A phenylalanine lay on a strand of the target, the PsbP C-terminal domain-containing protein from Mesangiospermae, in a site that also took in a helix and nearby loops.

Target sequence: MESFGKVEEFAETLVSGLDRSWQRPAGVAAKLISCKSSNGFYNIEYTLQKPGESCRHIFSKIGMANNGYYNRLFTVTGQFMEEETDKYSSSVQKTVSSFKFT

Starting minibinder, 91 residues: DEEELPPIIIKINIILLYPGGDDEEDLEELFEEFREEAREIAENIAEALKKDGKVKFVVEEEEEEYIFEIGGVKVIIITVVIIYNNPLIVN

Predicted structure:
Amino acid sequence: MESFGKVEEFAETLVSGLDRSWQRPAGVAAKLISCKSSNGFYNIEYTLQKPGESCRHIFSKIGMANNGYYNRLFTVTGQFMEEETDKYSSSVQKTVSSFKFT
Amino acid sequence: DEEELPPIIIKINIILLYPGGDDEEDLEELFEEFREEAREIAENIAEALKKDGKVKFVVEEEEEEYIFEIGGVKVIIITVVIIYNNPLIVN
């Protein structure tokens, strides 16, 4: 993952690329919550909200694997509705953080 | 307690910059390889969660493939969606 630069720059680029809140009529609003680089993975937490819909909270874990021929970027993403945080945040975060290469 | 919780949705995206040819059989073989890699990752996650003892898995798979070109290089995105039902969480 280091070839993609600092995790903060990667995360801001990703979230900025998703954001369409400046459009008229407004598209999806994307907001970065946190990001961390750990053990060769980027861990990114952000929200997405379409106008008139519940806000989605998203955990994404991103890693790269090389098989001798190709570099493959793997993204494991879990999501839940913000109003259901008490029910799902722990489980979704645990599920996403379990991603590893074996 | 009899109410089922909504499923946990896990999306696994594999992104490859593919400089190779247009042979359809070669691409299909490559897609199958990527599908198996995604399935293995999902199974490892499911195994880690089973150690918690509170998660029951019913796996439903949906697959989408997107192929497009940027500057003469094919970009292949395979999305495997794994849906876990979690009916055994007790409060």
């Amino acid at each position: 993952m280091e070839s993609f630069g600092k995790v903060e720059e990667f995360a801001e680029t990703l979230v900025s690329g998703l954001d369409r809140s400046w459009q008229r009529p407004a598209g999806v609003a994307a907001k970065l919550i946190s990001c961390k680089s750990s053990n060769g993975f980027y861990n990114i937490e952000y929200t997405l909200q379409k106008p008139g819909e519940s806000c989605r909270h998203i955990f994404s874990k991103i890693g790269m694997a090389n098989n001798g021929y190709y570099n493959r970027l793997f993204t494991v993403t879990g999501q839940f509705m913000e109003e259901e945080t008490d029910k799902y945040s722990s489980s979704v975060q645990k599920t996403v953080s379990s991603f590893k290469f074996t | 307690d009899e109410e089922e919780l909504p499923p946990i949705i896990i999306k696994i995206n594999i992104i490859l910059l593919y400089p190779g040819g247009d042979d359809e059989e070669d691409l299909e073989e490559l897609f199958e390889e990527f599908r198996e890699e995604a399935r293995e990752i999902a199974e490892n996650i499911a195994e880690a969660l089973k150690k918690d003892g509170k998660v029951k898995f019913v796996v439903e798979e949906e697959e989408e493939e997107y192929i497009f070109e940027i500057g003469g290089v094919k970009v292949i995105i395979i999305t495997v969606v794994i849906i876990y039902n979690n009916p055994l969480i007790v409060n």

All structures, and all verdicts on whether binding changed, were computed rather than measured. Each trial made replacements in the baseline, the best binder up to that point.

Trial 1 combined P7A, N13T and I14V, and predicted binding was essentially unchanged. The starting binder had no reliable placement on the target. In the variant, T13 made a backbone hydrogen bond with target T75 and V14 lay against target R72 and F74, but these contacts brought no clear gain. Nothing was carried forward.

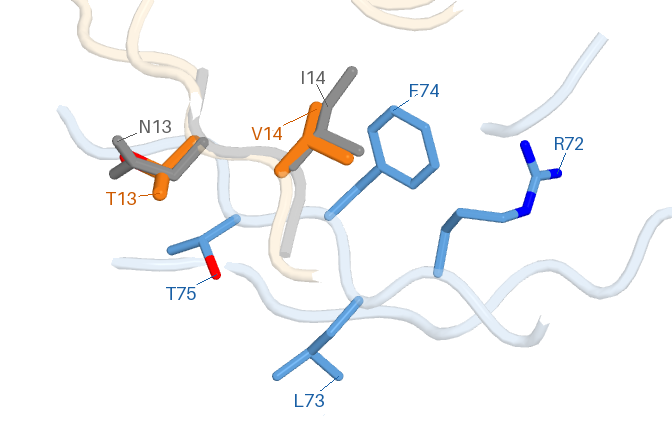
I14V and N13T beside target R72, F74 and T75, with old side chains gray, new ones orange and target residues blue. These views use one predicted model apiece and draw its polar contacts as dashes; only those that persist from model to model count as bonds in the text.

Trial 2, with N13T, I45L and A48V, scored far above the start and became the baseline. Binder L45 settled against target V76, T95 and F99, V48 met target K94 and S98, and T13 paired with target T75. Since N13T had not sufficed in trial 1, the nonpolar packing of the binder's helix was the likelier cause, though no replacement was isolated.

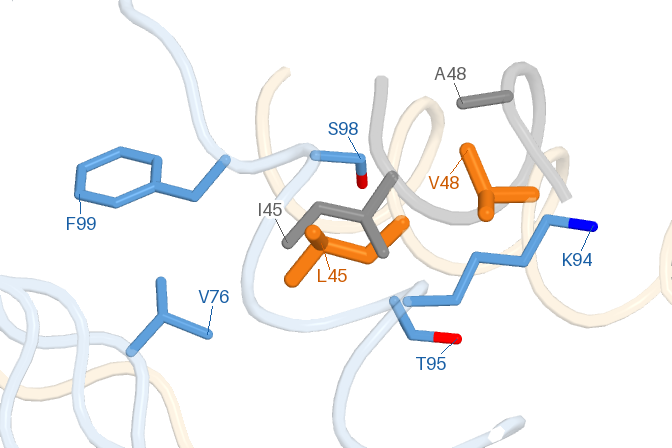
I45L and A48V with target V76, K94, T95, S98 and F99.

In trial 3, K11N, T13Q, I41V and V55P weakened predicted binding. The strand's backbone bonds survived, but the shorter V41 lost target F74 while keeping F99, and P55 gave up target Y88. Thinner packing against these aromatic rings may have been the cost.

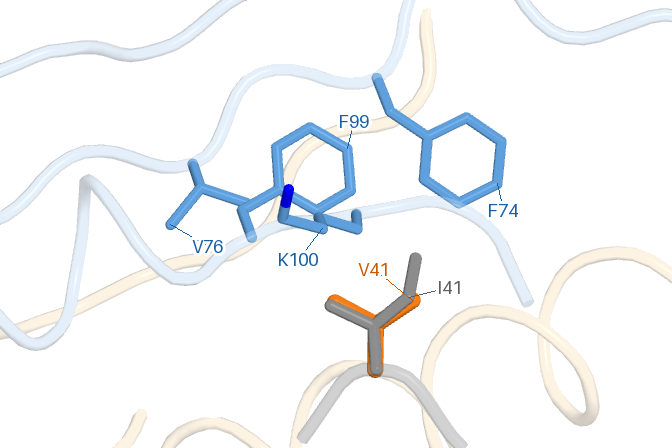
I41V near target F74, V76 and F99.

Trial 4 introduced I9L, K11R, E33D and E37S, and predicted affinity fell sharply. Both strand positions kept their contacts. However, D33 lost the hydrogen bond to target N67, and neutral S37 could not keep the salt bridge to target R72, which binder I14 also left. This suggested that the glutamates' reach and charge mattered.

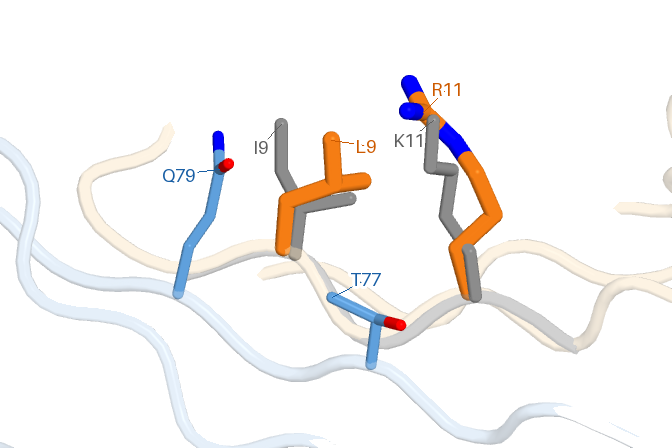
I9L and K11R alongside target T77 and Q79.

With P7A, I14V and F34G, trial 5 scored far below the baseline. A7 gained target Y88, but V14 and G34 both lost target R72, which binder L16 and E33 engaged instead. Glycine removed an aromatic ring and may also have destabilized the binder's helix.

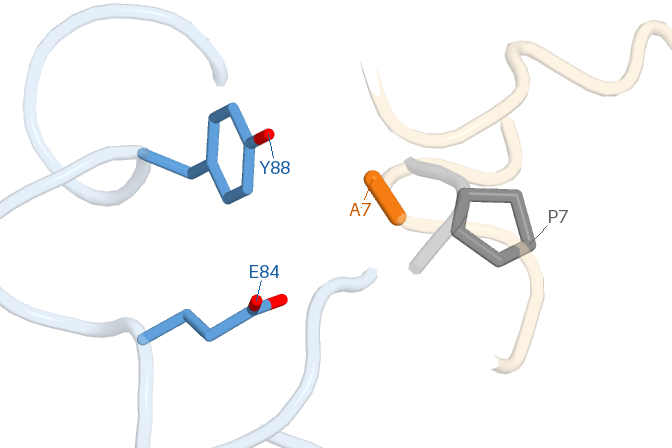
P7A near target E84 and Y88.

Trial 6 tested P7D, I10V, K54L and N85H; predicted binding was reduced. D7 hydrogen-bonded to target Y88 but sat near target E84, where like charges probably repelled. The smaller V10 lost its packing against target G78 and T95. Binder positions 54 and 85 had little contact before or after.

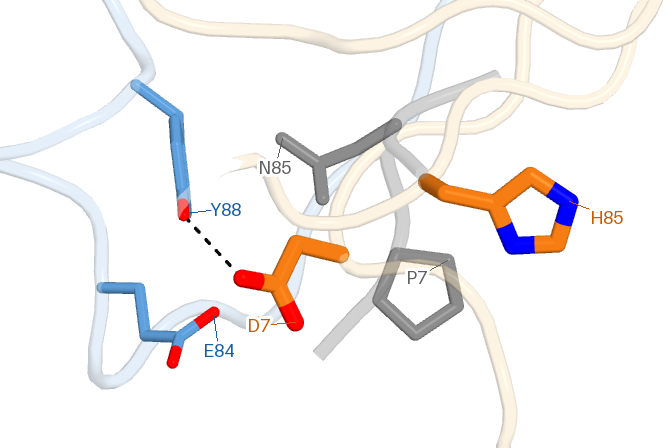
P7D and N85H with target E84 and Y88.

Trial 7's set of P6L, T13H, F34Y and D52Y was expected to reduce affinity greatly. L6 reached target M81, Y34 added a hydrogen bond to target N67, and H13 kept its backbone pairing. Y52 still touched target S91 and K94 but forfeited aspartate's hydrogen bond and salt bridge to them, a plausible source of the drop.

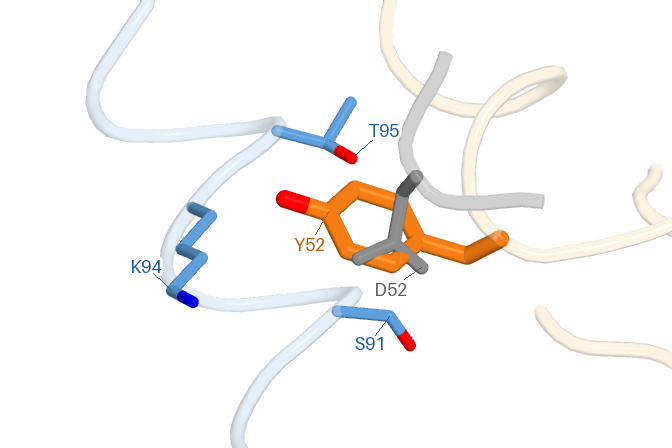
D52Y facing target S91, K94 and T95.

Trial 8 introduced K11T, L16T, D26E and V80I, and predicted affinity rose, so all were carried forward. Where L16 had rested only on target Y70, T16 also contacted and hydrogen-bonded to target R72, suggesting that a small polar side chain suited this spot. Binder L17 gained a backbone bond to target N71, T11 kept its own to target T77, and E26 and I80 stayed off the interface.

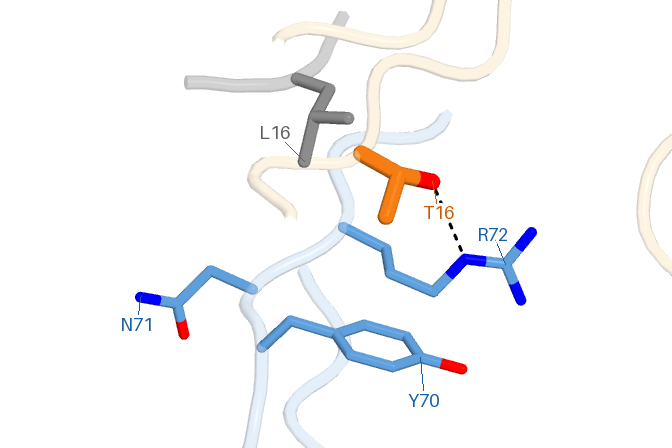
L16T beside target Y70, N71 and R72.

In trial 9, I14F, G20L and F34W made predicted binding much weaker. F14 and W34 kept their predecessors' partners, and L20 made no lasting contact. Nearby, the hydrogen bonds from binder T16 to target R72 and from binder L17 to target N71 disappeared, although others formed. The larger rings may have displaced this end of the strand.

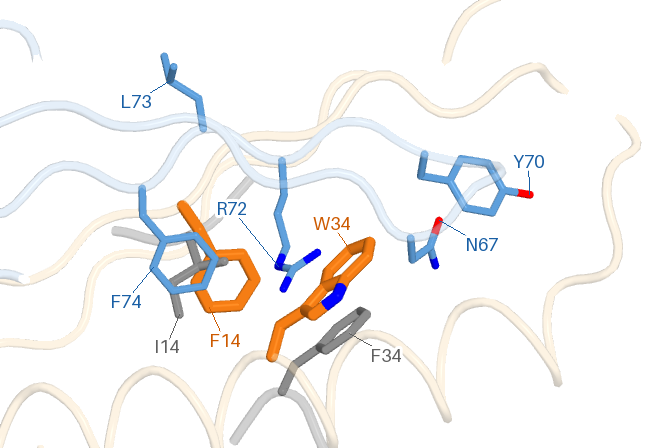
F34W and I14F among target Y70, R72 and F74.

Trial 10, with L45Y, D52K and K54H, scored far below the baseline and could not be placed reliably. Tyrosine was perhaps too large and polar for leucine's niche among target V76, T95 and F99. K52 put a positive charge where aspartate had paired with target K94, and H54 replaced a lysine bonded to the backbone of target K87.

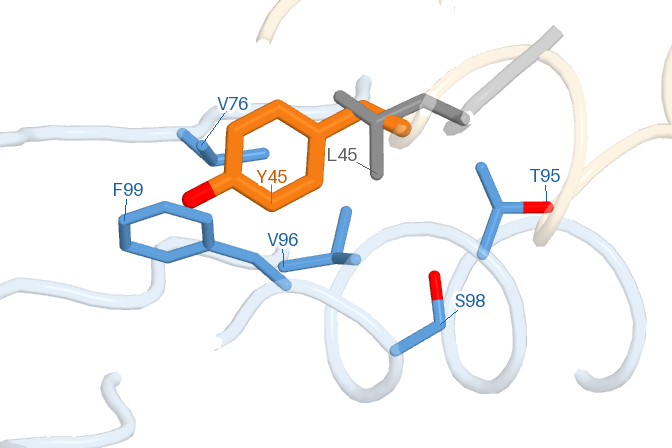
L45Y laid onto the earlier design's pose, with target V76, T95 and F99.

After I41L, V48L, N86W and I89N in trial 11, predicted affinity fell steeply, leaving no dependable model of the complex. I41 had lain against target F74 and F99, and V48 against the target's helix, whereas the two binder loop positions had little or no contact. Side-chain shape may therefore have mattered as well as hydrophobicity.

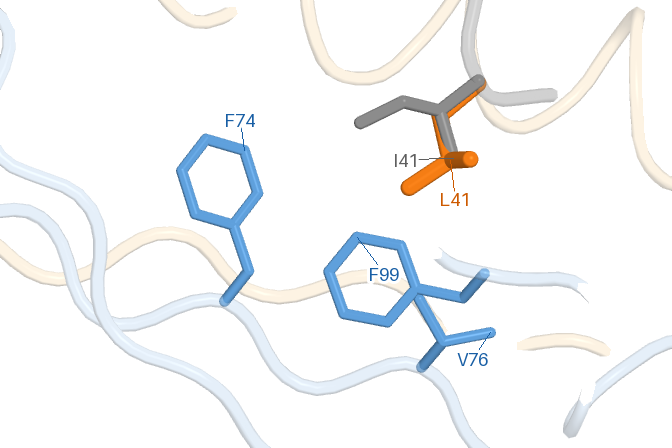
I41L near target F74, V76 and F99.

Trial 12 combined T11M, I15P, E37D and L49Y; predicted binding was greatly reduced and the binding mode became uncertain. Proline lacks an amide hydrogen and probably disrupted the backbone pairing of position 15 with target L73. Shortening E37, the partner of target R72, or enlarging L49 against target S91 and T95 could also have contributed.

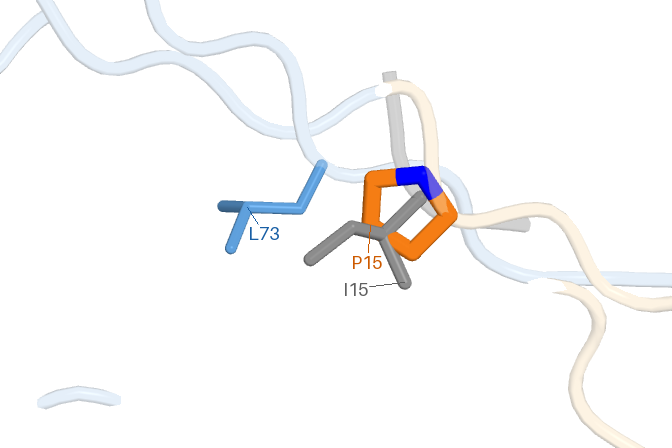
I15P laid onto the earlier design's pose, beside target L73.

L5S, Y18W, E37I and L45F, in trial 13, gave far weaker predicted binding, with no convincing docked arrangement. I37 could not form a salt bridge to target R72. F45 may have overfilled the space beside target V76 and F99, while W18 added bulk where tyrosine had met target Y70.

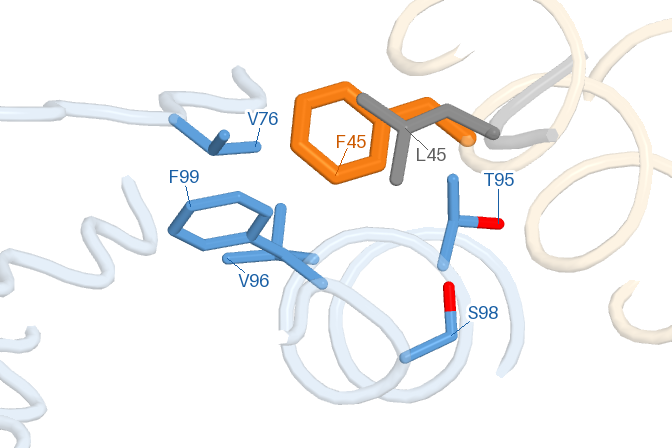
L45F laid onto the earlier design's pose, with target V76, T95 and F99.

Trial 14 tested T13V, E37A, G53D and K54P and scored far below the baseline, without a trustworthy placement. E37A again removed the charge facing target R72, and proline constrained a binder loop that had touched target K87 and Y88. V13 could in principle still pair with target T75. Without new contacts, the cause remained open.

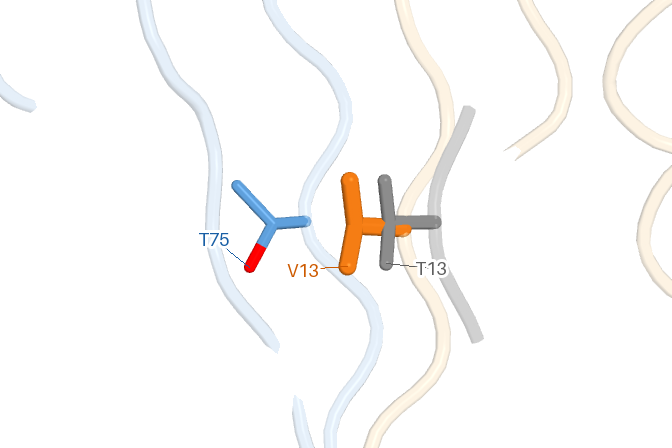
T13V opposite target T75.

With I12L, L17V, N86L and I89T in trial 15, predicted affinity fell. L12 gained target F74, but V17 lost the backbone bond to target N71, and binder T16 lost its hydrogen bond to target R72. L86 and T89 lay off the interface. As in trial 9, disturbing this end of the strand seemed costly.

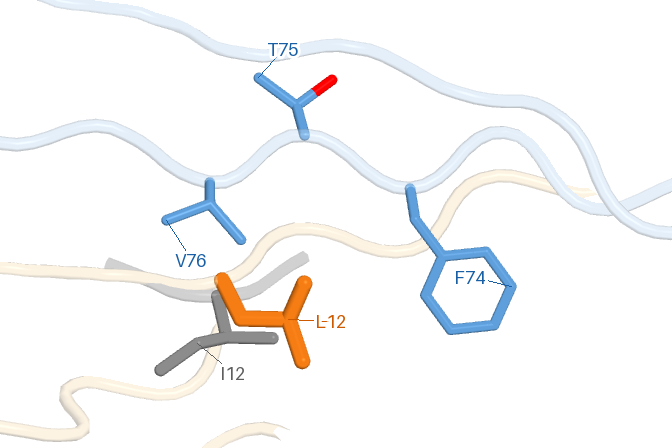
I12L beside target F74, T75 and V76.

Trial 16's set of L17F, G53L, V73T and V90H was expected to enhance affinity and became the baseline. F17 kept the backbone bond to target N71 and added packing there, while L53 covered target Y88 and S91, where glycine had made no lasting contact. T73 and H90 did not engage the target. Binder L5, P19 and F57 also gained target R56, Y70 and Y88, respectively, so broader packing at both ends of the site probably helped.

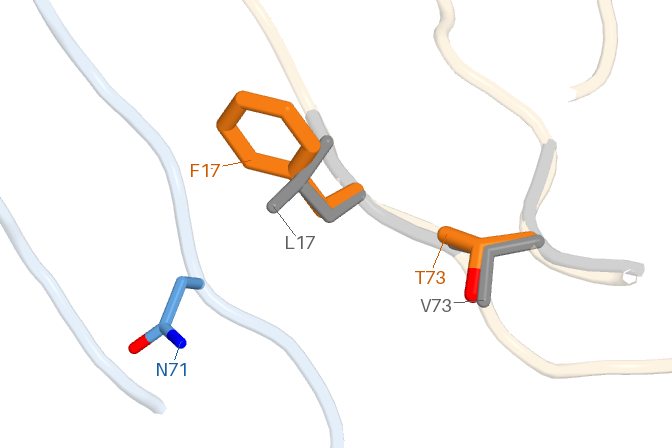
L17F and V73T, shown with target N71.

Trial 17 introduced P6S, I12A, I15M and Y18F, and predicted binding was weaker. A12 only grazed target V76, and M15 kept its backbone bond to target L73 but lost the packing. S6 traded target R56 for M81 and E84, while F18 stayed on target Y70. The isoleucines probably offered both better packing and a stronger preference for a strand.

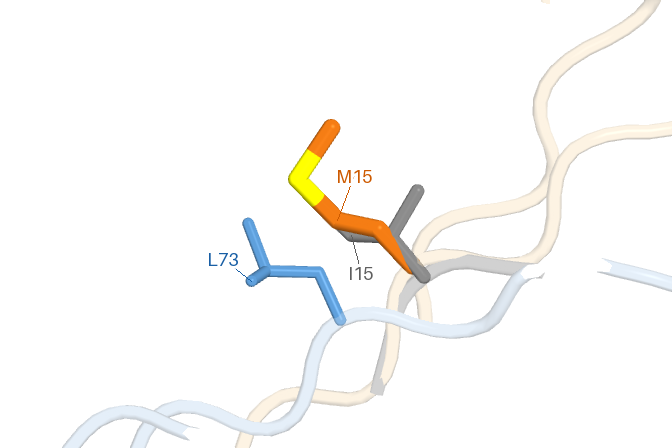
I15M next to target L73.

The best design overall came from trial 16. It carried K11T, N13T, L16T, L17F, D26E, I45L, A48V, G53L, V73T, V80I and V90H, scored far above the start and had a confidently predicted interface.

Final sequence: DEEELPPIIITITIITFYPGGDDEEELEELFEEFREEAREIAENLAEVLKKDLKVKFVVEEEEEEYIFEIGGTKVIIITIVIIYNNPLIHN

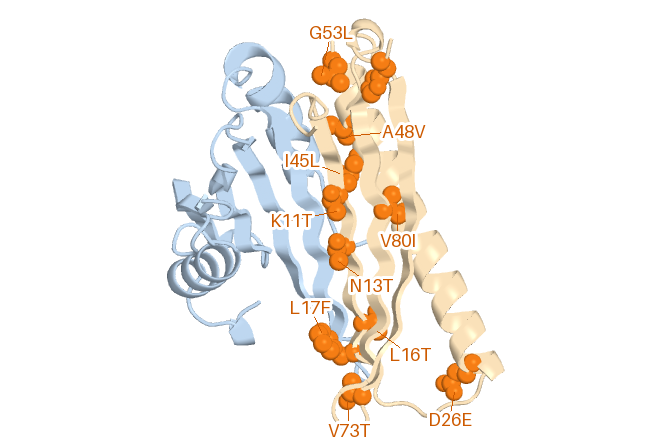
The final complex, with the target pale blue, the binder pale orange and side chains that differ from the start as orange spheres.

The predictions favored a binder strand whose positions 9, 11, 13, 15 and 17 paired through the backbone with target Q79, T77, T75, L73 and N71. Along it, they preferred isoleucines at 12, 14 and 15 against target V76, F74 and L73, a threonine at 16 bonding to target R72, and aromatic rings at 17 and 18 by target N71 and Y70.

On the binder's helix, they favored F34 against target Y70 and R72, and medium-sized aliphatic I41, L45, V48 and L49 over the surface around target F74, V76, T95 and F99. Acidic E37 and D52 flanked this patch, pairing with target R72 and K94, and binder L53 extended it to target Y88.

Because replacements came in groups, the cautions remained inferences. The predictions argued against losing either salt bridge, aromatic bulk at binder position 45, reshaping 41, proline in the paired strand, glycine in the helix, and an acid beside target E84.